# Substitutions in a minibinder against peptidase M54

The surface of peptidase M54 that this binder covers is built mostly from loops, with a short stretch of strand and a few helical residues. Acidic side chains are plentiful, mixed with basic and aromatic ones.

Target sequence: MPQKTLLLVSVGSPPASLLRDLQDPLAAQMGVAAVVSKTVLPTPAYAFNKDRGQYHCNAIMRRLTPMQEPGQFAVLGISDVDLFVPDSPFVFGEADRESKTAVMSLHRLAQGAASEMLRRRAQVEVVHQAGHLLGLSYCEDPRCVMFFAQTPQDCDRKQLSLCNLCRNELQKLNR

Starting binder, 73 residues: EPRKVYFRKNGEEYVADISRDREYGRAIVKQVKKDDPSSSLQVFRIGVSRRKSDEKVVEKVKEYLRRQNIEVL

Here is the predicted structure of the unmutated complex.
């Protein structure tokens, strides 16, 4: 299978250097060539839910959909705002394989984190979301990048890589 | 019949039904107050391996609630 290309898009004001730090893990762990978009989306006021104080993932992903270019298999937004989906108190990110979009948030990952810790957490989360875009589901192994993280500390316990079961599943999906 | 979990939160008893989305590997937990059927339906989801049995998913939901300091009945 030819190497898949993923468009990374800044949403709000995430550090630009952080987006560049996401490219190597995506290539190494998921075989995905990431390209950072020159277009930066502003803080997504249209997605804000006043009662929750959070931003709705689906609204952001709808704005990402038209940014996909020929040869890109998906678009992934990197945001600095707190995200939610219906039926969760928050999410670190959300992916939708039908629209070929995902979004993730640095908001909670950055709280109390030095820049190196934030970078590592962001790398784990972007690889996780790419895994969902490629067809992987959540894993039960708490060291696997596909594990369901409920806290930033859960992200810290994960490796950047897939466990053997998820790696085998990804190989089947690439056929 | 859907798997059910009973728990107490803030002095109120709840019943929750668990269903699954195997595409992403999720458990969908729909809960209402036991004594107020007109209460707003509260729904949450957690990530679970699609390979887990339904019985193990119920246990995972119970553990999730316990980690939130919620009394599972």
């Amino acid at each position: 299978m030819p190497q898949k290309t993923l468009l990374l898009v800044s949403v709000g004001s995430p550090p630009a250097s952080l987006l560049r730090d996401l490219q190597d893990p995506l290539a190494a762990q998921m075989g995905v060539a990431a390209v950072v978009s020159k277009t930066v989306l502003p803080t997504p006021a249209y997605a804000f839910n006043k009662d929750r104080g959070q931003y709705h993932c689906n609204a952001i992903m709808r704005r990402l959909t038209p940014m996909q270019e020929p040869g890109q298999f998906a678009v992934l937004g990197i945001s600095d705002v707190d995200l939610f989906v219906p039926d969760s108190p928050f999410v670190f990110g959300e992916a939708d394989r039908e629209s070929k979009t995902a979004v993730m948030s640095l908001h909670r990952l950055a709280q109390g984190a030095a820049s190196e810790m934030l970078r590592r957490r962001a790398q784990v989360e972007v690889v996780h979301q790419a895994g969902h875009l490629l067809g992987l589901s959540y894993c039960e192994d708490p060291r696997c990048v596909m594990f369901f993280a409920q806290t930033p500390q859960d992200c810290d316990r994960k490796q950047l890589s897939l466990c053997n079961l998820c790696r085998n599943e990804l190989q089947k999906l690439n056929r | 019949e859907p798997r059910k979990v009973y728990f107490r939160k803030n002095g109120e008893e709840y019943v929750a039904d668990i269903s699954r989305d195997r595409e992403y590997g999720r458990a969908i937990v729909k809960q209402v107050k036991k004594d107020d059927p007109s209460s707003s339906l509260q729904v949450f989801r957690i990530g679970v391996s699609r390979r887990k049995s339904d019985e193990k998913v119920v246990e995972k939901v119970k553990e999730y609630l316990r980690r939130q300091n919620i009394e599972v009945l």

All structures and outcomes here are inferred by computation rather than measured. Each variant is compared with the parent, the best design so far, which changes only when a variant beats it. Substitutions are always in the binder, and the residues they contact belong to the target.

## p.Tyr24Arg + p.Arg45Lys + p.Gly47Ala

Binder Tyr24 rests against target Arg97 and His132 and hydrogen-bonds to the backbones of Arg97 and Tyr138. Binder Arg45 bonds with Asp87 and Glu94, while Gly47 grazes Tyr138 and Phe148. The thing to know about this trio is that it greatly weakens the predicted interaction. No reliable binding arrangement emerges, and the three effects cannot be separated.

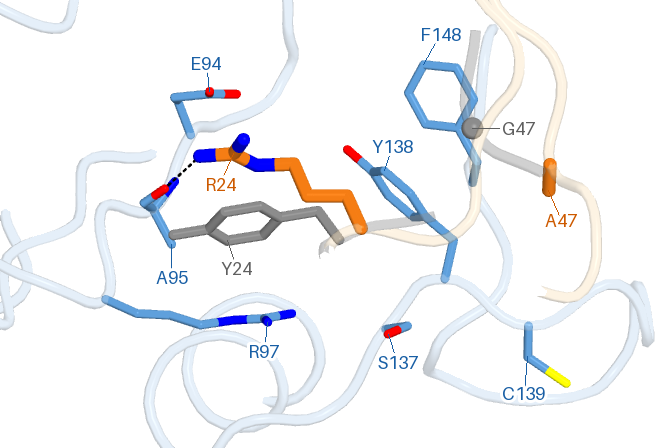
Substitutions p.Tyr24Arg and p.Gly47Ala, with old side chains gray, new ones orange, and target residues including Arg97, Tyr138 and Phe148 blue. Here and below, any dashes link polar atoms that lie close in one sampled model; some don't hold up in repeat predictions, and the text doesn't count them.

## p.Val48Arg + p.Asp54Glu + p.Val61Ile

Binder loop residue Val48 brushes target Tyr138; Asp54 and Val61, in the binder's helix, make no lasting contact. My guess, from the prediction, is that these substitutions weaken binding severely. The binder's placement becomes uncertain. The long, charged Arg48 is the natural suspect, though it is not tested alone.

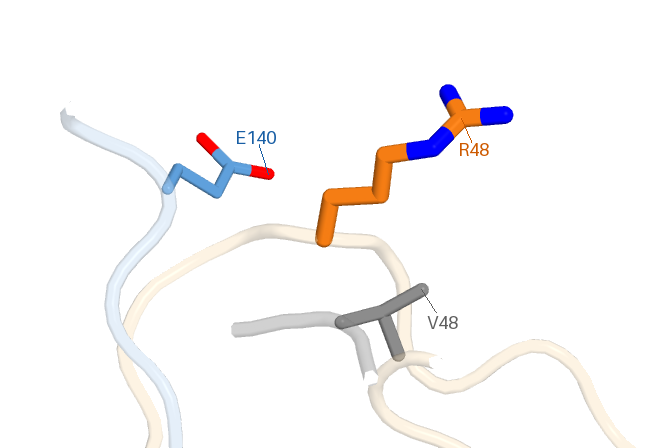
Substitution p.Val48Arg beside target Glu140.

## p.Glu23Asp + p.Arg45Met + p.Arg51Glu

Binder Glu23 and Arg45 form salt bridges with target Arg97 and Glu94 respectively, and binder Arg51 skims Cys139 and Leu165. Incorporating these substitutions is expected to reduce affinity. There is no dependable complex to inspect, but methionine cannot form a salt bridge, which may contribute.

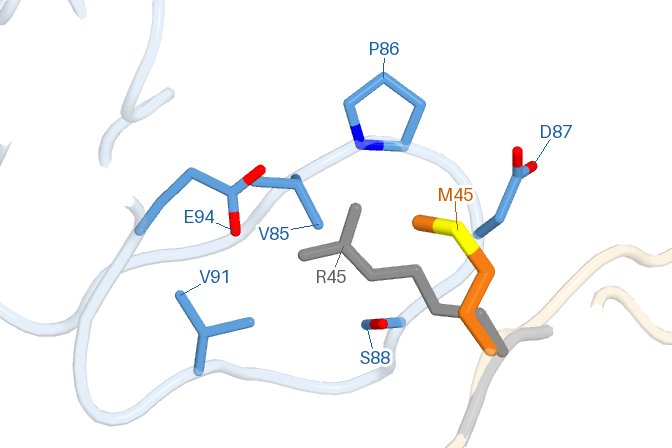
Substitution p.Arg45Met, overlaid on the parent's pose, near target Asp87 and Glu94.

## p.Glu23Gly

In a binder loop, Glu23 holds target Arg97 through both a salt bridge and a backbone hydrogen bond. The prediction places p.Glu23Gly above the parent, and it is carried forward.

Glycine keeps only the backbone bond. Binder Ile28 now meets target Asp87 and binder Arg45 meets Phe148, while Arg45 loses its backbone bond to Asp87 and binder Ile46 eases off Phe148. A more flexible loop may let the binder settle differently.

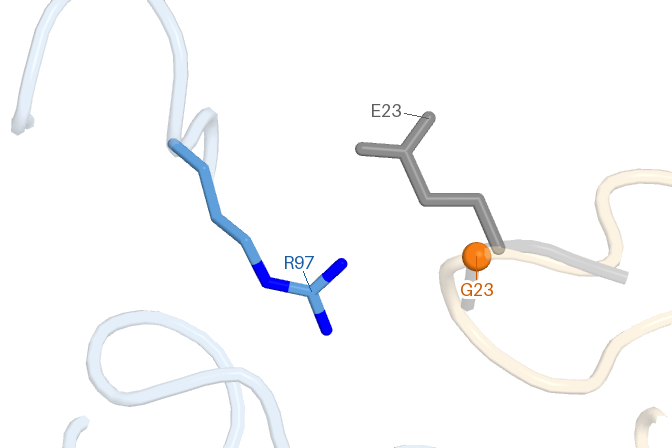
Substitution p.Glu23Gly with target Arg97.

## p.Tyr24Leu + p.Phe44Val + p.Ile46Met

Binder Tyr24 engages target Arg97, His132 and Tyr138. On a binder strand, Phe44 lightly touches Asp87 and Pro89, as Ile46 does Phe148. The computed verdict is sharply reduced binding, with no convincing fit. Leucine lacks tyrosine's ring and hydroxyl, a plausible cause, although the strand substitutions may also matter.

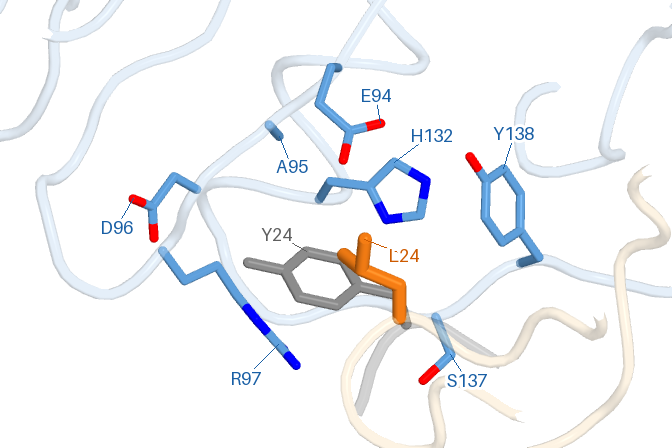
Substitution p.Tyr24Leu among target Arg97, His132 and Tyr138.

## p.Arg50Leu

Binder loop residue Arg50 hydrogen-bonds to target Ser137 and pairs with Glu169, while lying near the similarly charged Arg97. The thing to know about p.Arg50Leu is that it weakens the modelled interaction.

Leucine rests against Ser137 but makes neither polar bond, and binder Ser49 loses its backbone bond to target Glu140. Those losses probably outweigh any relief from charge repulsion.

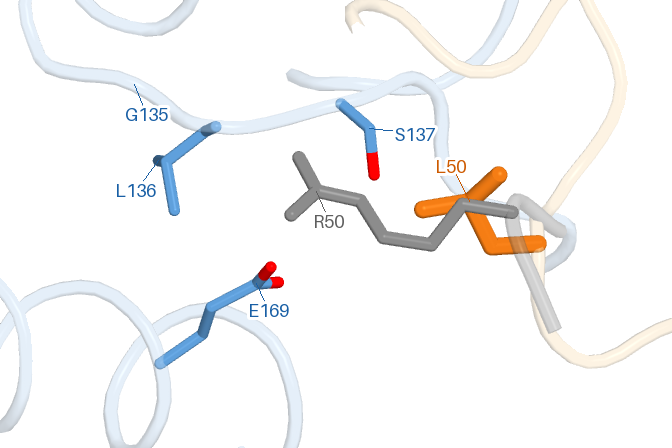
Substitution p.Arg50Leu near target Ser137 and Glu169.

## p.Gly23Glu + p.Val32Thr + p.Val43Gly

Binder Gly23 bonds to target Arg97 through its backbone, strand residue Val32 has no regular partner, and loop residue Val43 leans on target Asp87. Going by the prediction, my guess is that this set strengthens binding. It becomes the parent.

The restored Glu23 regains its salt bridge, and Thr32 makes no stable contact. Gly43 only grazes the target, but neighbouring Gln42 gains hydrogen bonds to target Arg52 and the backbones of Pro86 and Ser88. Removing valine may let this loop approach, though no substitution can claim the gain alone.

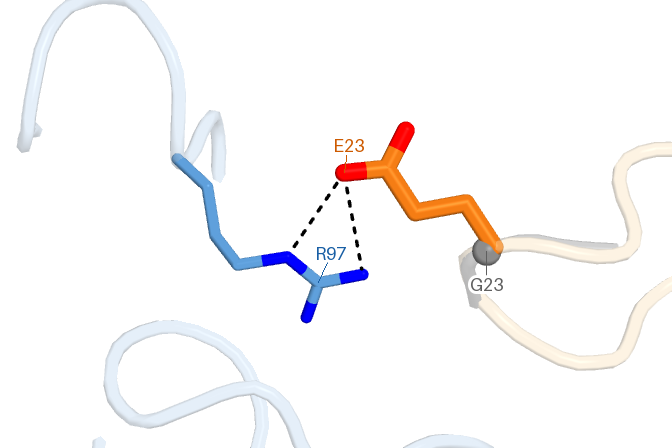
Substitution p.Gly23Glu beside target Arg97.

## p.Gly25Thr + p.Arg45Lys + p.Ile46Gln

All three positions lie in binder strands. Gly25 skims target Ser137 and Tyr138, Arg45 forms salt bridges with Asp87 and Glu94, and Ile46 brushes Phe148 and Gln150. Incorporating these substitutions is predicted to reduce affinity greatly. No trustworthy arrangement remains; threonine may crowd the target, and lysine may not reproduce arginine's bonding.

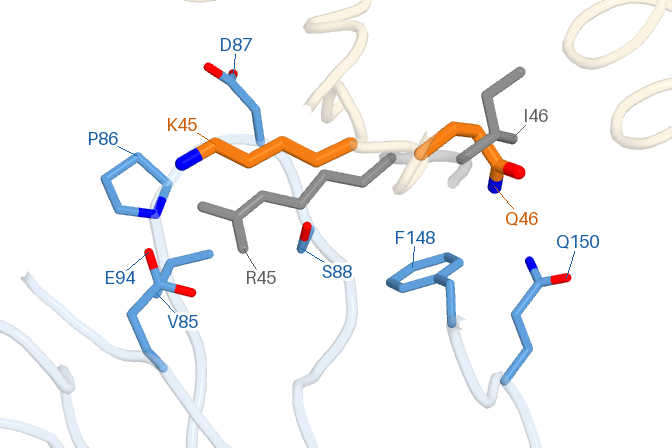
Substitutions p.Arg45Lys and p.Ile46Gln with target Asp87, Glu94, Phe148 and Gln150.

## p.Gly43Ser + p.Arg45Thr + p.Val48Arg

Binder Gly43 lies lightly along target Asp87 to Pro89, Arg45 pairs with Asp87 and Glu94, and Val48 just reaches Glu140. Modelling places this variant far below the parent. Its position on the target is unresolved. Short, neutral threonine cannot keep the salt bridges, and either loop substitution could add crowding.

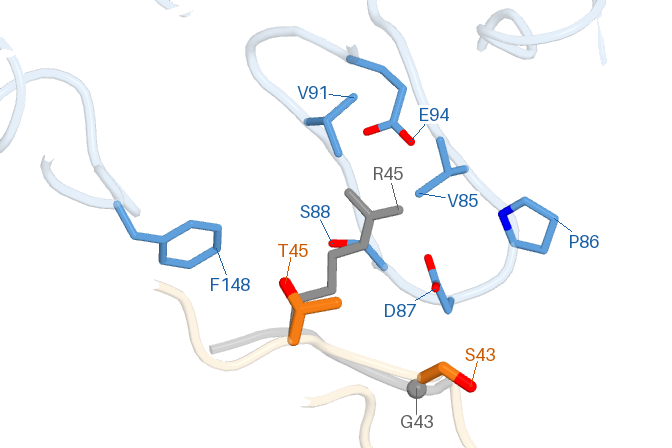
Substitutions p.Arg45Thr and p.Gly43Ser, overlaid on the parent's pose, near target Asp87, Ser88 and Glu94.

## p.Arg50Lys

In this parent, binder Arg50 hydrogen-bonds to target Ser137 and sits near Arg97. The verdict on p.Arg50Lys is essentially unchanged predicted binding, so the parent stays. Lysine trades those contacts for a salt bridge with Glu169. Together with the leucine result, this suggests that positive charge matters more here than exact shape.

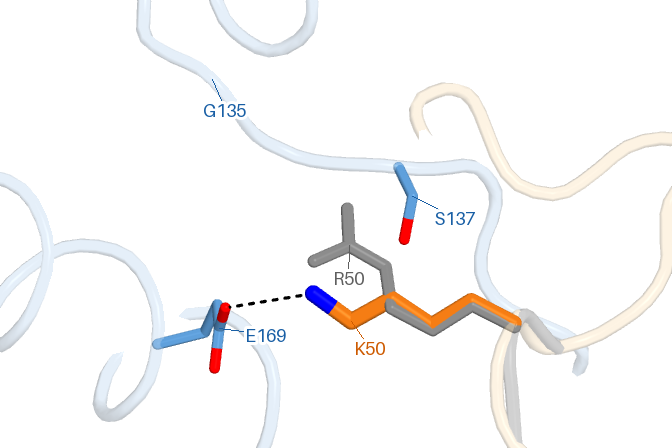
Substitution p.Arg50Lys with target Gly135, Ser137 and Glu169.

## p.Arg26Val + p.Phe44Pro + p.Arg50Lys

Binder strand residue Arg26 pairs with target Glu94 and lies against Tyr138. Binder Phe44 bonds backbone to backbone with Asp87, and Arg50 bonds to Ser137. The thing to know is that this combination drastically weakens the predicted interaction.

The binder finds no clear seat. Since Lys50 alone is tolerated, suspicion falls on valine, which removes a charge, and proline, which lacks a backbone amide hydrogen and often disrupts strands.

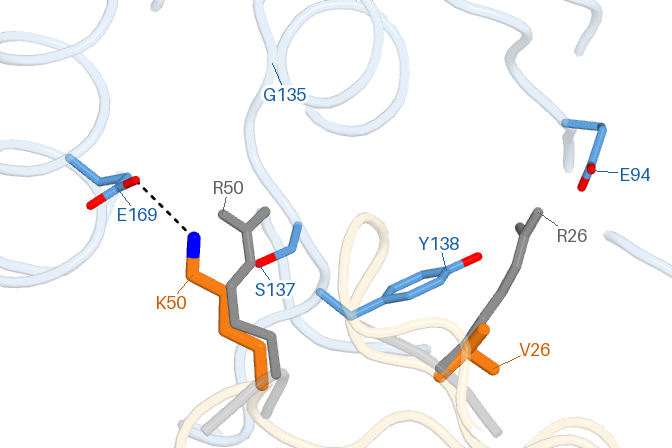
Substitutions p.Arg50Lys and p.Arg26Val with target Glu94, Tyr138 and Glu169.

## p.Arg26Lys + p.Arg45Glu + p.Ile46Tyr

Both binder arginines pair with target Glu94, Arg45 also pairs with Asp87, and Ile46 grazes Phe148 and Gln150. My guess from the modelling is that these substitutions weaken binding.

Lys26 and Tyr46 keep their predecessors' contacts. Glu45 hydrogen-bonds to target Ser88 but loses the salt bridges and puts negative charge beside Asp87, while binder Gln42 loses its bonds to Arg52 and Pro86. Charge reversal seems the likeliest cause.

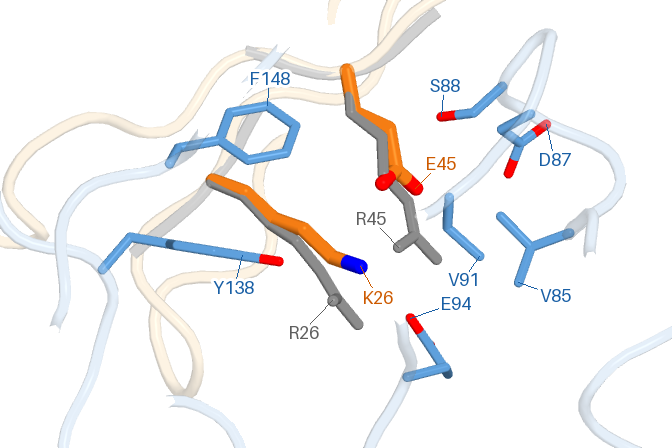
Substitutions p.Arg45Glu and p.Arg26Lys near target Asp87, Glu94 and Tyr138.

## p.Gly25Trp + p.Gly43Gln + p.Arg67His

Binder Gly25 brushes target Ser137 and Tyr138, Gly43 skims Asp87 to Pro89, and helical Arg67 has no consistent contact. Incorporating these substitutions is expected to cut affinity steeply. With no credible complex, the reason is uncertain, but either glycine site may lack room for a large side chain.

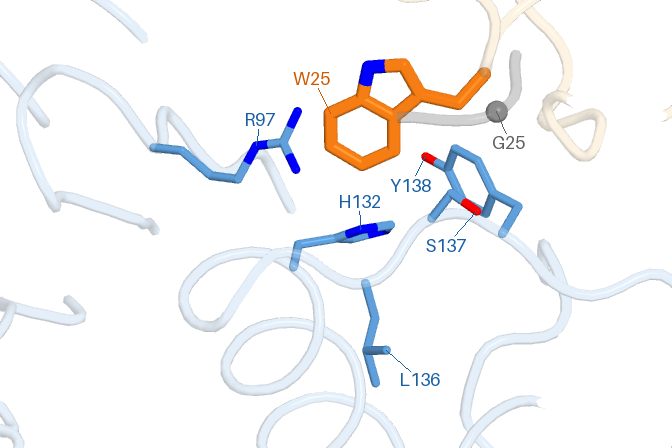
Substitution p.Gly25Trp among target His132, Ser137 and Tyr138.

## p.Asn10Asp + p.Arg20Ile + p.Arg50Lys

Binder Asn10, in a loop, and Arg20, in a strand, make no persistent target contact; Arg50 bonds to target Ser137. The calculation places this variant above the parent, and all three substitutions are kept.

Lys50 and neighbouring Arg51 both form salt bridges with target Glu169. Binder Arg45 shifts its packing from Ser88 to Phe148, and binder Lys52 sits less snugly against Glu140. Lys50 alone is neutral, and Asp10 and Ile20 gain no partners, so the contacts do not fully explain the improvement.

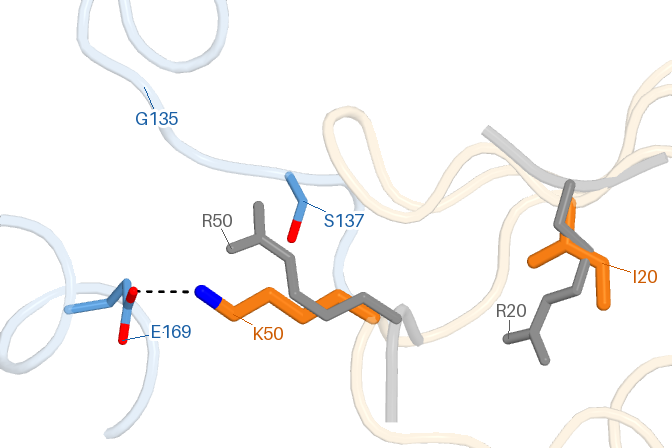
Substitutions p.Arg50Lys and p.Arg20Ile, shown with target Ser137 and Glu169.

## p.Gly47Trp

Binder strand residue Gly47 lightly touches target Tyr138, Glu140 and Phe148. The predicted verdict on p.Gly47Trp is greatly reduced binding.

Tryptophan presses against those residues and Cys139, and hydrogen-bonds to the Tyr138 backbone. However, binder Ser49 loses its hold on Glu140, and binder Arg51 its salt bridge with Glu169. The bulky ring probably props the adjoining loop away: new local contacts can cost more than they give.

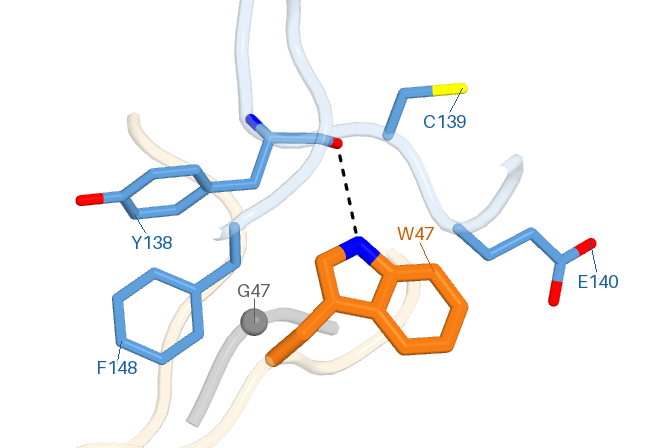
Substitution p.Gly47Trp with target Tyr138, Cys139, Glu140 and Phe148.

## What this target wants from a binder

The best design carries p.Asn10Asp + p.Arg20Ile + p.Val32Thr + p.Val43Gly + p.Arg50Lys. It ranks far above the start in predicted binding, with a confidently modelled interface.

Final sequence: EPRKVYFRKDGEEYVADISIDREYGRAIVKQTKKDDPSSSLQGFRIGVSKRKSDEKVVEKVKEYLRRQNIEVL

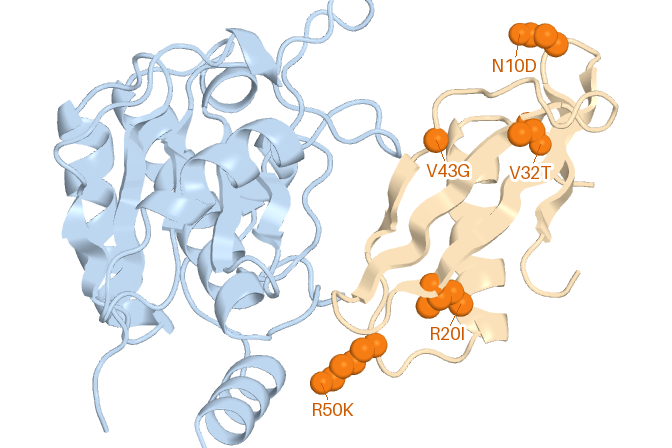
The whole final complex, with the target pale blue, the binder pale orange, and side chains that differ from the start as orange spheres.

The predictions favor positive binder side chains facing the target's acids: Arg26 at Glu94, Arg45 at Asp87 and Glu94, lysine or arginine at position 50 alongside Arg51 near Glu169, and Lys52 and Lys60 at Glu140. Binder Tyr24 supplies a ring against target Arg97 and His132, while binder Gln42, Phe44 and Ser49 add hydrogen bonds to the target's loops. Binder position 23 bonds to Arg97 through its backbone as either glutamate or glycine.

They also favor glycine at binder positions 25, 43 and 47, although only 47 is tested alone. The clearest things to avoid are tryptophan at 47 and leucine at 50. Less directly, the combined variants argue against replacing Tyr24 or Arg45, placing proline at 44, or putting arginine at 48.